# Interface mutations in a minibinder against an Acidobacteriota metalloprotease

The target is a metalloprotease, or possibly one domain of it, from an Acidobacteriota bacterium. Every structure and binding effect described here is a computer prediction, not a measurement.

Target sequence: MHIAFQRTGGFAGMRTGCEINTENLSPEEATQVAAWVDAANFFSLPEVSRSGGADQFQYKISIEKDGRKHTVETDERATPASLSPLVKWLMAAARRSASG

Starting binder, 94 residues: SYSYEDVSDKIFNRAEDIVLYVVEQLKKNKGMSVREAVEKLMRRARKSGRMRKFLKSVSKRDLIVVLRYLARRSGLKPKLAKELIKVLLEEKNN

This is the structural model for those sequences.
């Protein structure tokens, strides 16, 4: 499973993000990420969900799994609660990449 | 025992946005001070008022703790990190 993540917006419009291939994760991490994707029902989420509002973080998540690809663009307030654990994990992954 | 890990994700992410901006501005603009970078960000965010609202609402303790961690992690030299914290506290109290 391949995941591309980007955060933009906020006060400054700074871009941060990462690309993840679950084949490169530990078995434990790969299982957790897959569970979060399933819990969010990611492939059934709307492609665009925006609440509006100034200076919100904007998220773009693309997942490719078993020949299926789906992209969700959302903002901070419109992000479904079921998707929040995955977003938090992806932000942590982006930070690890940046510090490396 | 109070650390950046005790600060809410909302505060952490907003502080991170500020630190990343300041670091990028210092890299792009030789000779720019931390104060100048913060003032530029405040002007950019003035229309919404949300950065000023954030600075007013966050506790001094949370702001200091998270800024120390983020500045160090972003490679900001200690003198510049102290200046960043000072300038943002001035803006919070303004």

The target site includes a loop from Gly9 to Met14 and another from Ala54 to Gln56. Strands contribute Arg7, Thr16 and Phe57, and helices contribute Glu76, Lys88, Met91 and Arg95. The binder lays its first helix across this site, while its second and third helices meet the loops. Each mutant is made from the best binder so far, called the working design, and compared with it.

## R14W/S48W

R14W/S48W is expected to reduce affinity. Binder Trp14 lies against both target loops but gives up the arginine's salt bridge to target Glu76 and hydrogen bond to the Asp55 backbone. Binder Trp48 loses the serine's bond to target Asp55 and finds no stable partner. The added bulk apparently does not repay these polar losses.

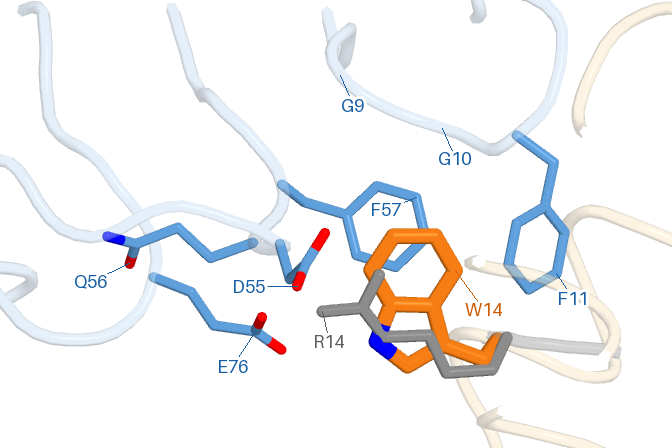
R14W near target Phe11, Asp55 and Glu76, with the old side chain gray, the new one orange and target residues blue. The close-ups each come from a single predicted structure, whose polar contacts are dashed; the text counts only contacts that most of the models share.

## N13E/D17Y/R44M

This mutant comes out far behind in the prediction and cannot be placed reliably on the target. Binder Asp17 and Arg44 originally hydrogen-bond to the target backbone at Phe11 and Ala12, and Asn13 bonds to target Arg95. Disturbing these together may leave the binder unanchored.

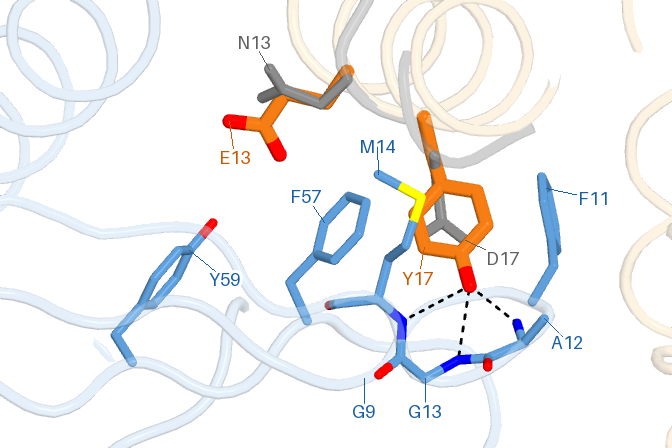
D17Y and N13E with target Phe11, Ala12 and Phe57.

## N13Y/R14V

N13Y/R14V is predicted to bind much more weakly. Binder Tyr13 reaches target Met91 but drops the bond to Arg95, while Val14 retains only target Phe11. Exchanging polar links for nonpolar contact seems a poor trade here.

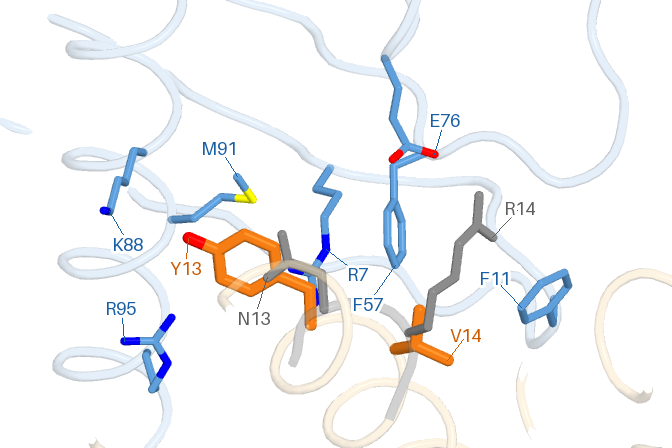
N13Y and R14V with target Phe57, Glu76, Met91 and Arg95.

## D17N/L41N/M51A

D17N/L41N/M51A is predicted to diminish binding sharply, leaving no trustworthy binding mode. All three original residues touch target Phe11. Replacing binder Leu41 and Met51 probably strips nonpolar cover from its ring, and Asn17 lacks the charge that suits aspartate to backbone NH groups.

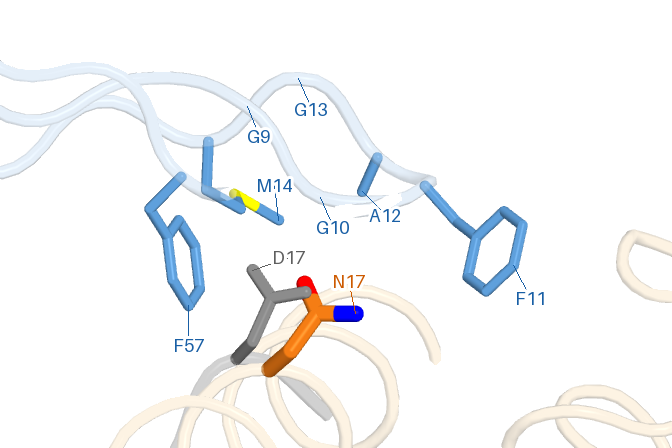
D17N beside the target loop from Gly9 to Met14.

## R14I/R44W

A large drop in affinity is expected for R14I/R44W, whose position on the target is uncertain. Both binder arginines hydrogen-bond to target loop backbone, and Arg14 also pairs with target Glu76. The hydrophobic replacements are unlikely to reproduce these interactions.

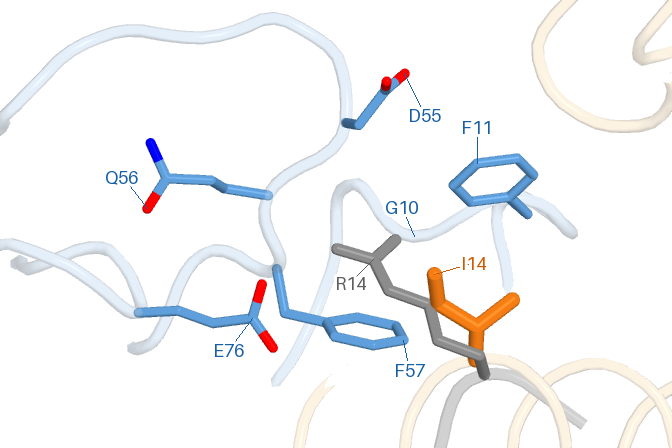
R14I with target Phe11, Asp55 and Glu76.

## N13H/L20F

N13H/L20F is predicted to bind more weakly. Binder His13 keeps target Phe57 but not the bond to Arg95, and Phe20 shifts from target Met14 to Thr16 and Arg95. Binder Asp17 gains a salt bridge to target Arg7 while losing its bond to the Ala12 backbone, suggesting a less favorable seating of the helix.

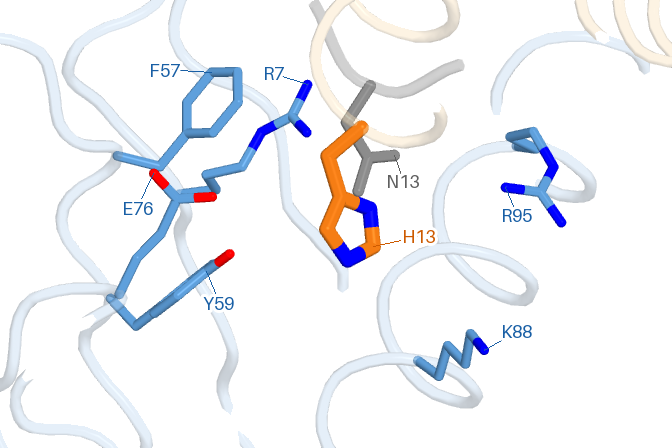
N13H with target Phe57 and Arg95.

## A45T/R50T

A45T/R50T is expected to enhance affinity, and it becomes the working design. Binder Ala45 has no stable contact, whereas Thr45 rests against target Phe11. Binder Thr50 also reaches that ring and trades the arginine's bond to the target Ala54 backbone for one to Asp55. Threonine offers both a methyl and a hydroxyl, which plausibly suits an aromatic ring next to a carboxylate. The contribution of each mutation is unresolved.

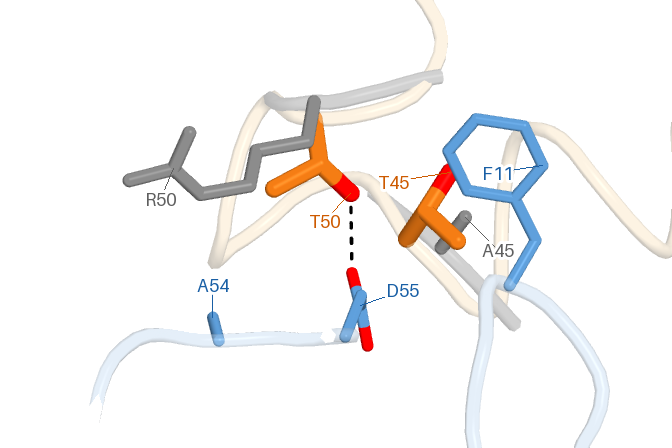
R50T and A45T with target Phe11, Ala54 and Asp55.

## R14A/F54W

Predicted binding is essentially unchanged with R14A/F54W, so the pair is not kept. Binder Ala14 loses the arginine's polar links and only grazes the target, while Trp54 maintains contact with target Phe11. Binder Asp17 gains contacts with target Ala12 and Met14, including a backbone hydrogen bond, which may compensate. Binder Arg14 thus appears replaceable in this setting.

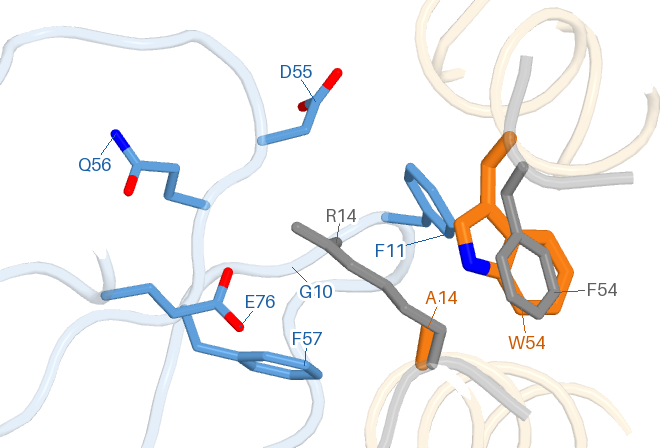
R14A and F54W with target Phe11, Phe57 and Glu76.

## F12V/E16I/D17A

This mutant is expected to reduce affinity greatly, and no dependable complex emerges. It removes the salt bridges from binder Glu16 to target Arg7 and Arg95, along with the bonds from binder Asp17 to the loop backbone. These losses probably matter more than shortening binder Phe12 beside target Arg95.

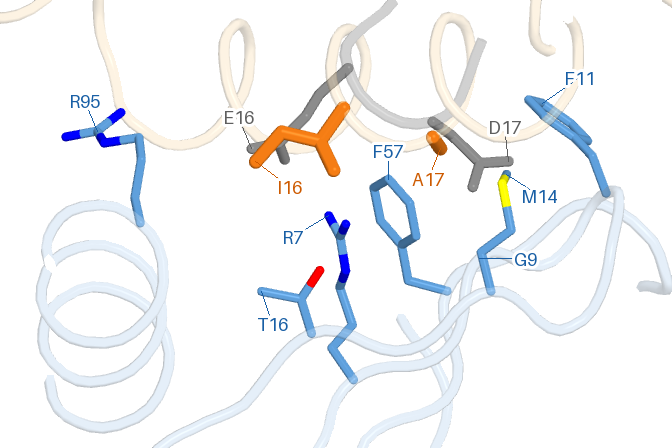
D17A and E16I with target Arg7, Phe11 and Arg95.

## N13L/E24D/M51I

N13L/E24D/M51I falls far behind in the prediction. Binder Asp24 still touches target Met14, and Ile51 still touches target Phe11. Binder Leu13 gains target Met91 but cannot hydrogen-bond to Arg95. That loss may contribute, although the contacts do not fully explain so large a decline.

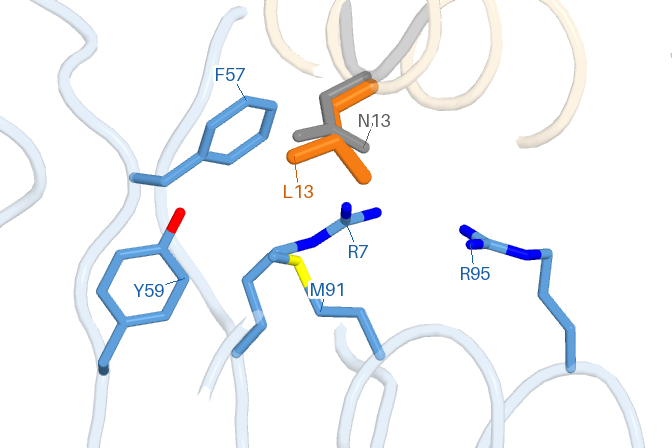
N13L with target Phe57, Met91 and Arg95.

## Y21G/T45H/R46E

Y21G/T45H/R46E is predicted to diminish binding. Binder Gly21 largely gives up the tyrosine's contact with target Ala12 and Met14, and position 46 has no stable contact before or after. Binder His45 adds hydrogen bonds to target Asp55 and the Phe11 backbone, but binder Arg44 loses its backbone bonds and Leu41 leaves target Phe11. The histidine may displace useful neighbors.

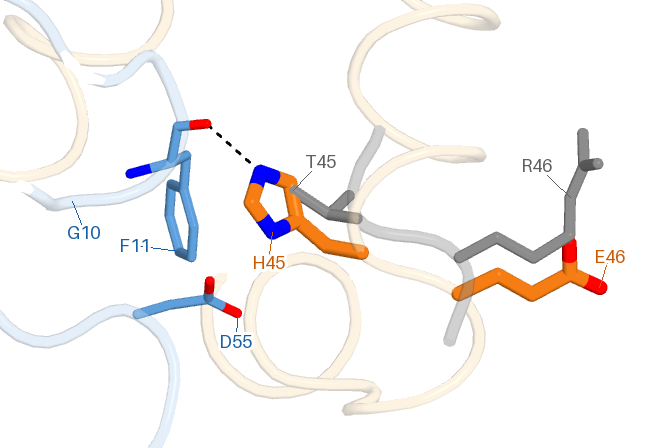
T45H and R46E with target Gly10, Phe11 and Asp55.

## F12I/E24K

F12I/E24K comes out about level in the prediction and is not carried forward. Binder Ile12 makes little of the phenylalanine's contact with target Arg95, and Lys24 lies against target Met14 as the glutamate did. Neither the ring at binder position 12 nor the negative charge at 24 seems essential.

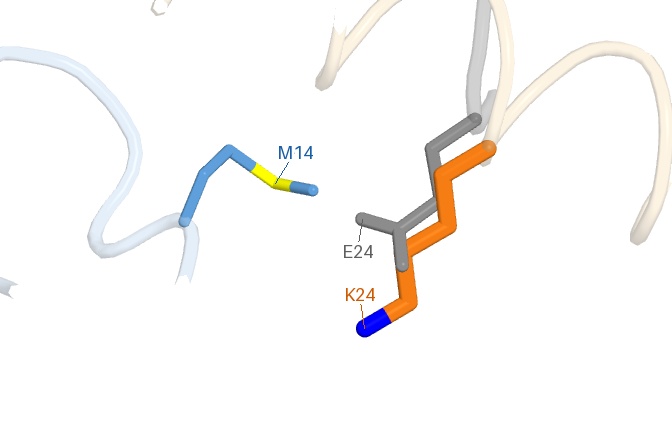
E24K beside target Met14.

## N13Q/R14V/L41D

Much weaker binding is predicted for N13Q/R14V/L41D, with no reliable placement on the target. The mutant alters the binder's partner for target Arg95 and removes its partner for Glu76. It also puts a carboxylate where binder Leu41 covers target Phe11 and Ala12, probably a costly place to bury charge.

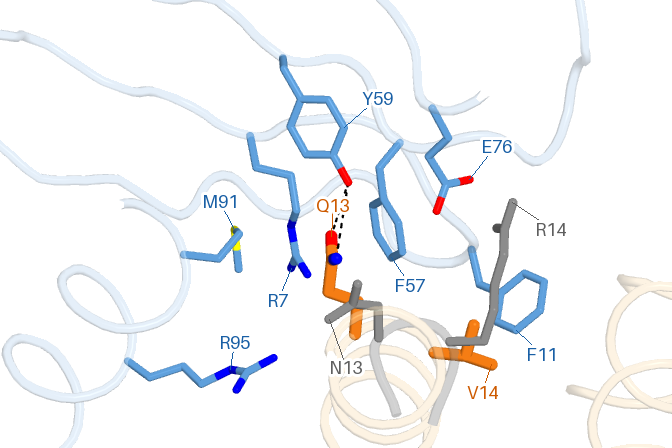
R14V and N13Q with target Phe11, Glu76 and Arg95.

## N13M/E16W/L41F

N13M/E16W/L41F is expected to reduce affinity severely, and the modelled complex is doubtful. Binder Met13 and Trp16 replace polar partners of target Arg95 and Arg7 with hydrophobic side chains. Binder Phe41 may also crowd the loop that leucine fits against.

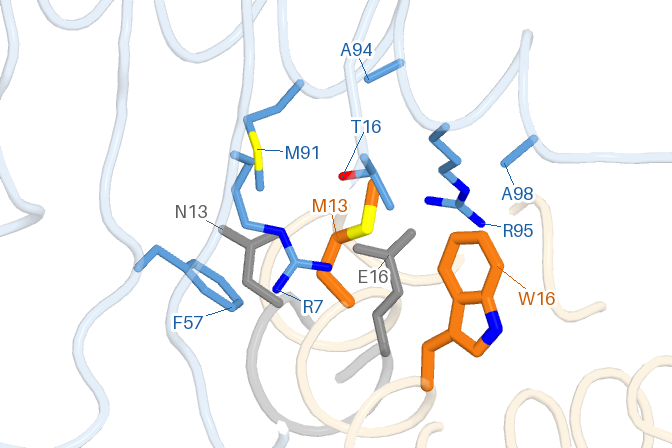
N13M and E16W with target Arg7, Phe57 and Arg95.

## D17S/Y21F

D17S/Y21F comes out behind in the prediction. Binder Phe21 preserves the tyrosine's contacts with target Ala12 and Met14. Binder Ser17 still touches target Phe57 but no longer bonds to the Phe11 and Ala12 backbone, and binder Arg14 loses its bond to target Asp55. The shorter, uncharged serine is the likelier cause.

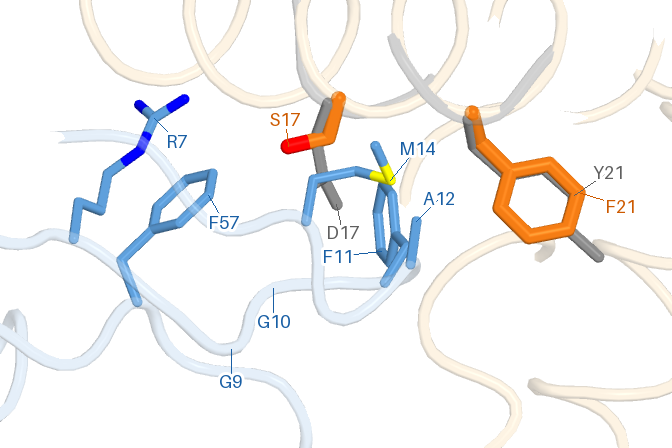
D17S and Y21F with target Phe11, Ala12, Met14 and Phe57.

## E16A/Y21V/F54S

This mutant is predicted to bind far more weakly and yields no credible arrangement. Binder Ala16 cannot form the salt bridges to target Arg7 and Arg95, Ser54 removes an aromatic neighbor of target Phe11, and Val21 offers target Met14 less surface. The losses may compound.

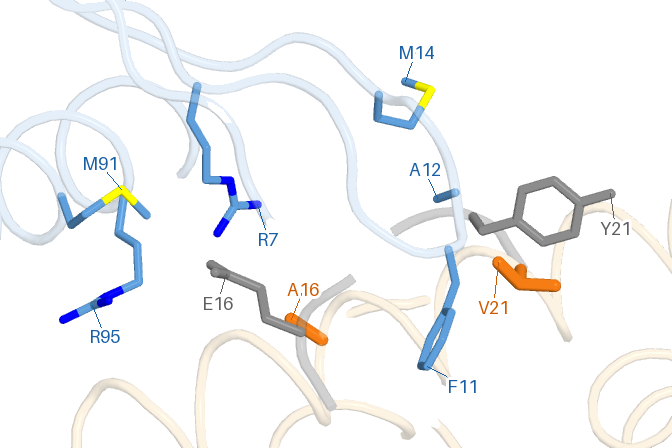
Y21V and E16A with target Arg7, Met14 and Arg95.

## L20E/T45A/R73Q

L20E/T45A/R73Q is predicted to diminish binding substantially. Binder Glu20 gains a hydrogen bond to target Thr16 but sets a charge against nonpolar Met14. Binder Ala45 loses target Phe11, and Gln73 loses the arginine's contact and backbone bond with target Arg95. The new bond apparently cannot offset these changes.

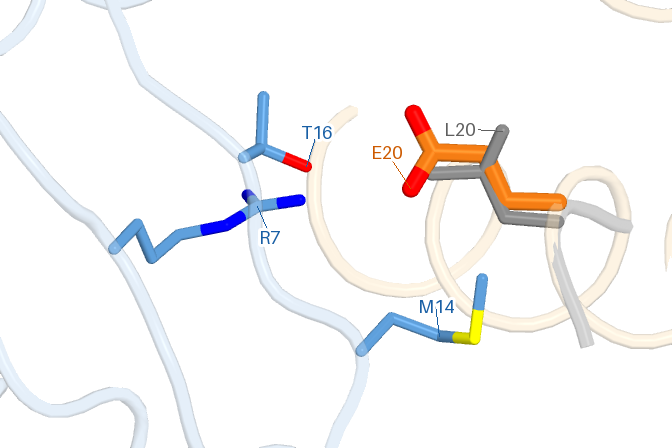
L20E with target Arg7, Met14 and Thr16.

## Y21G/E24Y/R46E

Y21G/E24Y/R46E is predicted to bind more tightly and becomes the working design. Binder Gly21 scarcely contacts the target and Glu46 has no stable partner, while Tyr24 replaces glutamate against target Met14. Binder Asp17 gains target Gly10, although Leu41 leaves target Phe11 and Arg44 loses its bond to the Ala12 backbone.

An aromatic ring suits methionine, and removing binder Tyr21 may give it room. Y21G/R46E also appears in the mutant carrying T45H, which is predicted to bind more weakly. The difference therefore points to Tyr24, the retention of Thr45, or both.

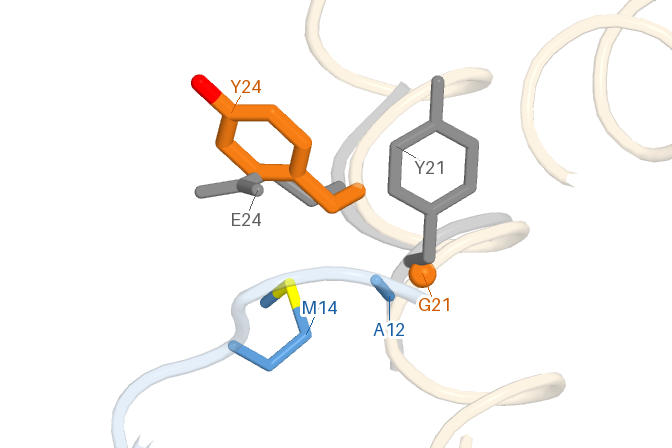
Y21G and E24Y with target Ala12 and Met14.

## The resulting design

The best design overall carries Y21G/E24Y/A45T/R46E/R50T. It is predicted to bind far more tightly than the starting binder, and its interface is modelled with confidence.

Final sequence: SYSYEDVSDKIFNRAEDIVLGVVYQLKKNKGMSVREAVEKLMRRTEKSGTMRKFLKSVSKRDLIVVLRYLARRSGLKPKLAKELIKVLLEEKNN

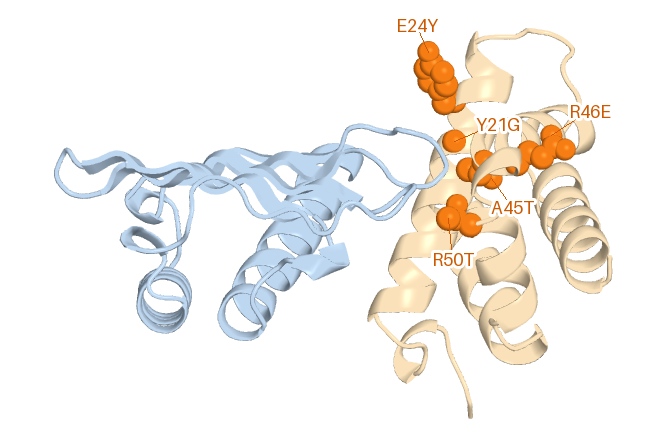
The whole final complex, with the target pale blue, the binder pale orange and side chains that differ from the start as orange spheres.

## What the target wants from a binder

The predictions favor close, largely nonpolar cover for the target's Phe11 loop. Binder Ile18, Thr45, Thr50, Met51 and Phe54 surround the ring, and Leu41 covers target Ala12. Small hydroxyl side chains at binder positions 48 and 50 suit the neighboring target Asp55. Binder Leu20 and an aromatic residue at 24, here paired with glycine at 21, suit target Met14.

They also favor specific polar partners on the binder's first helix: Asp17 for the target loop backbone, Glu16 for target Arg7 and Arg95, and Asn13 for target Arg95. Every mutant that alters one of these is predicted to bind more weakly, though always with other mutations present. Binder Arg44 adds a further bond to the loop backbone.

Binder position 12 appears more forgiving, and Arg14 can give way to alanine alongside F54W, although mutants with larger hydrophobic residues at 14 all fall behind in the prediction. The predictions argue against replacing the polar anchors with hydrophobic bulk, thinning the cover over target Phe11, or placing charge at binder positions 20 and 41.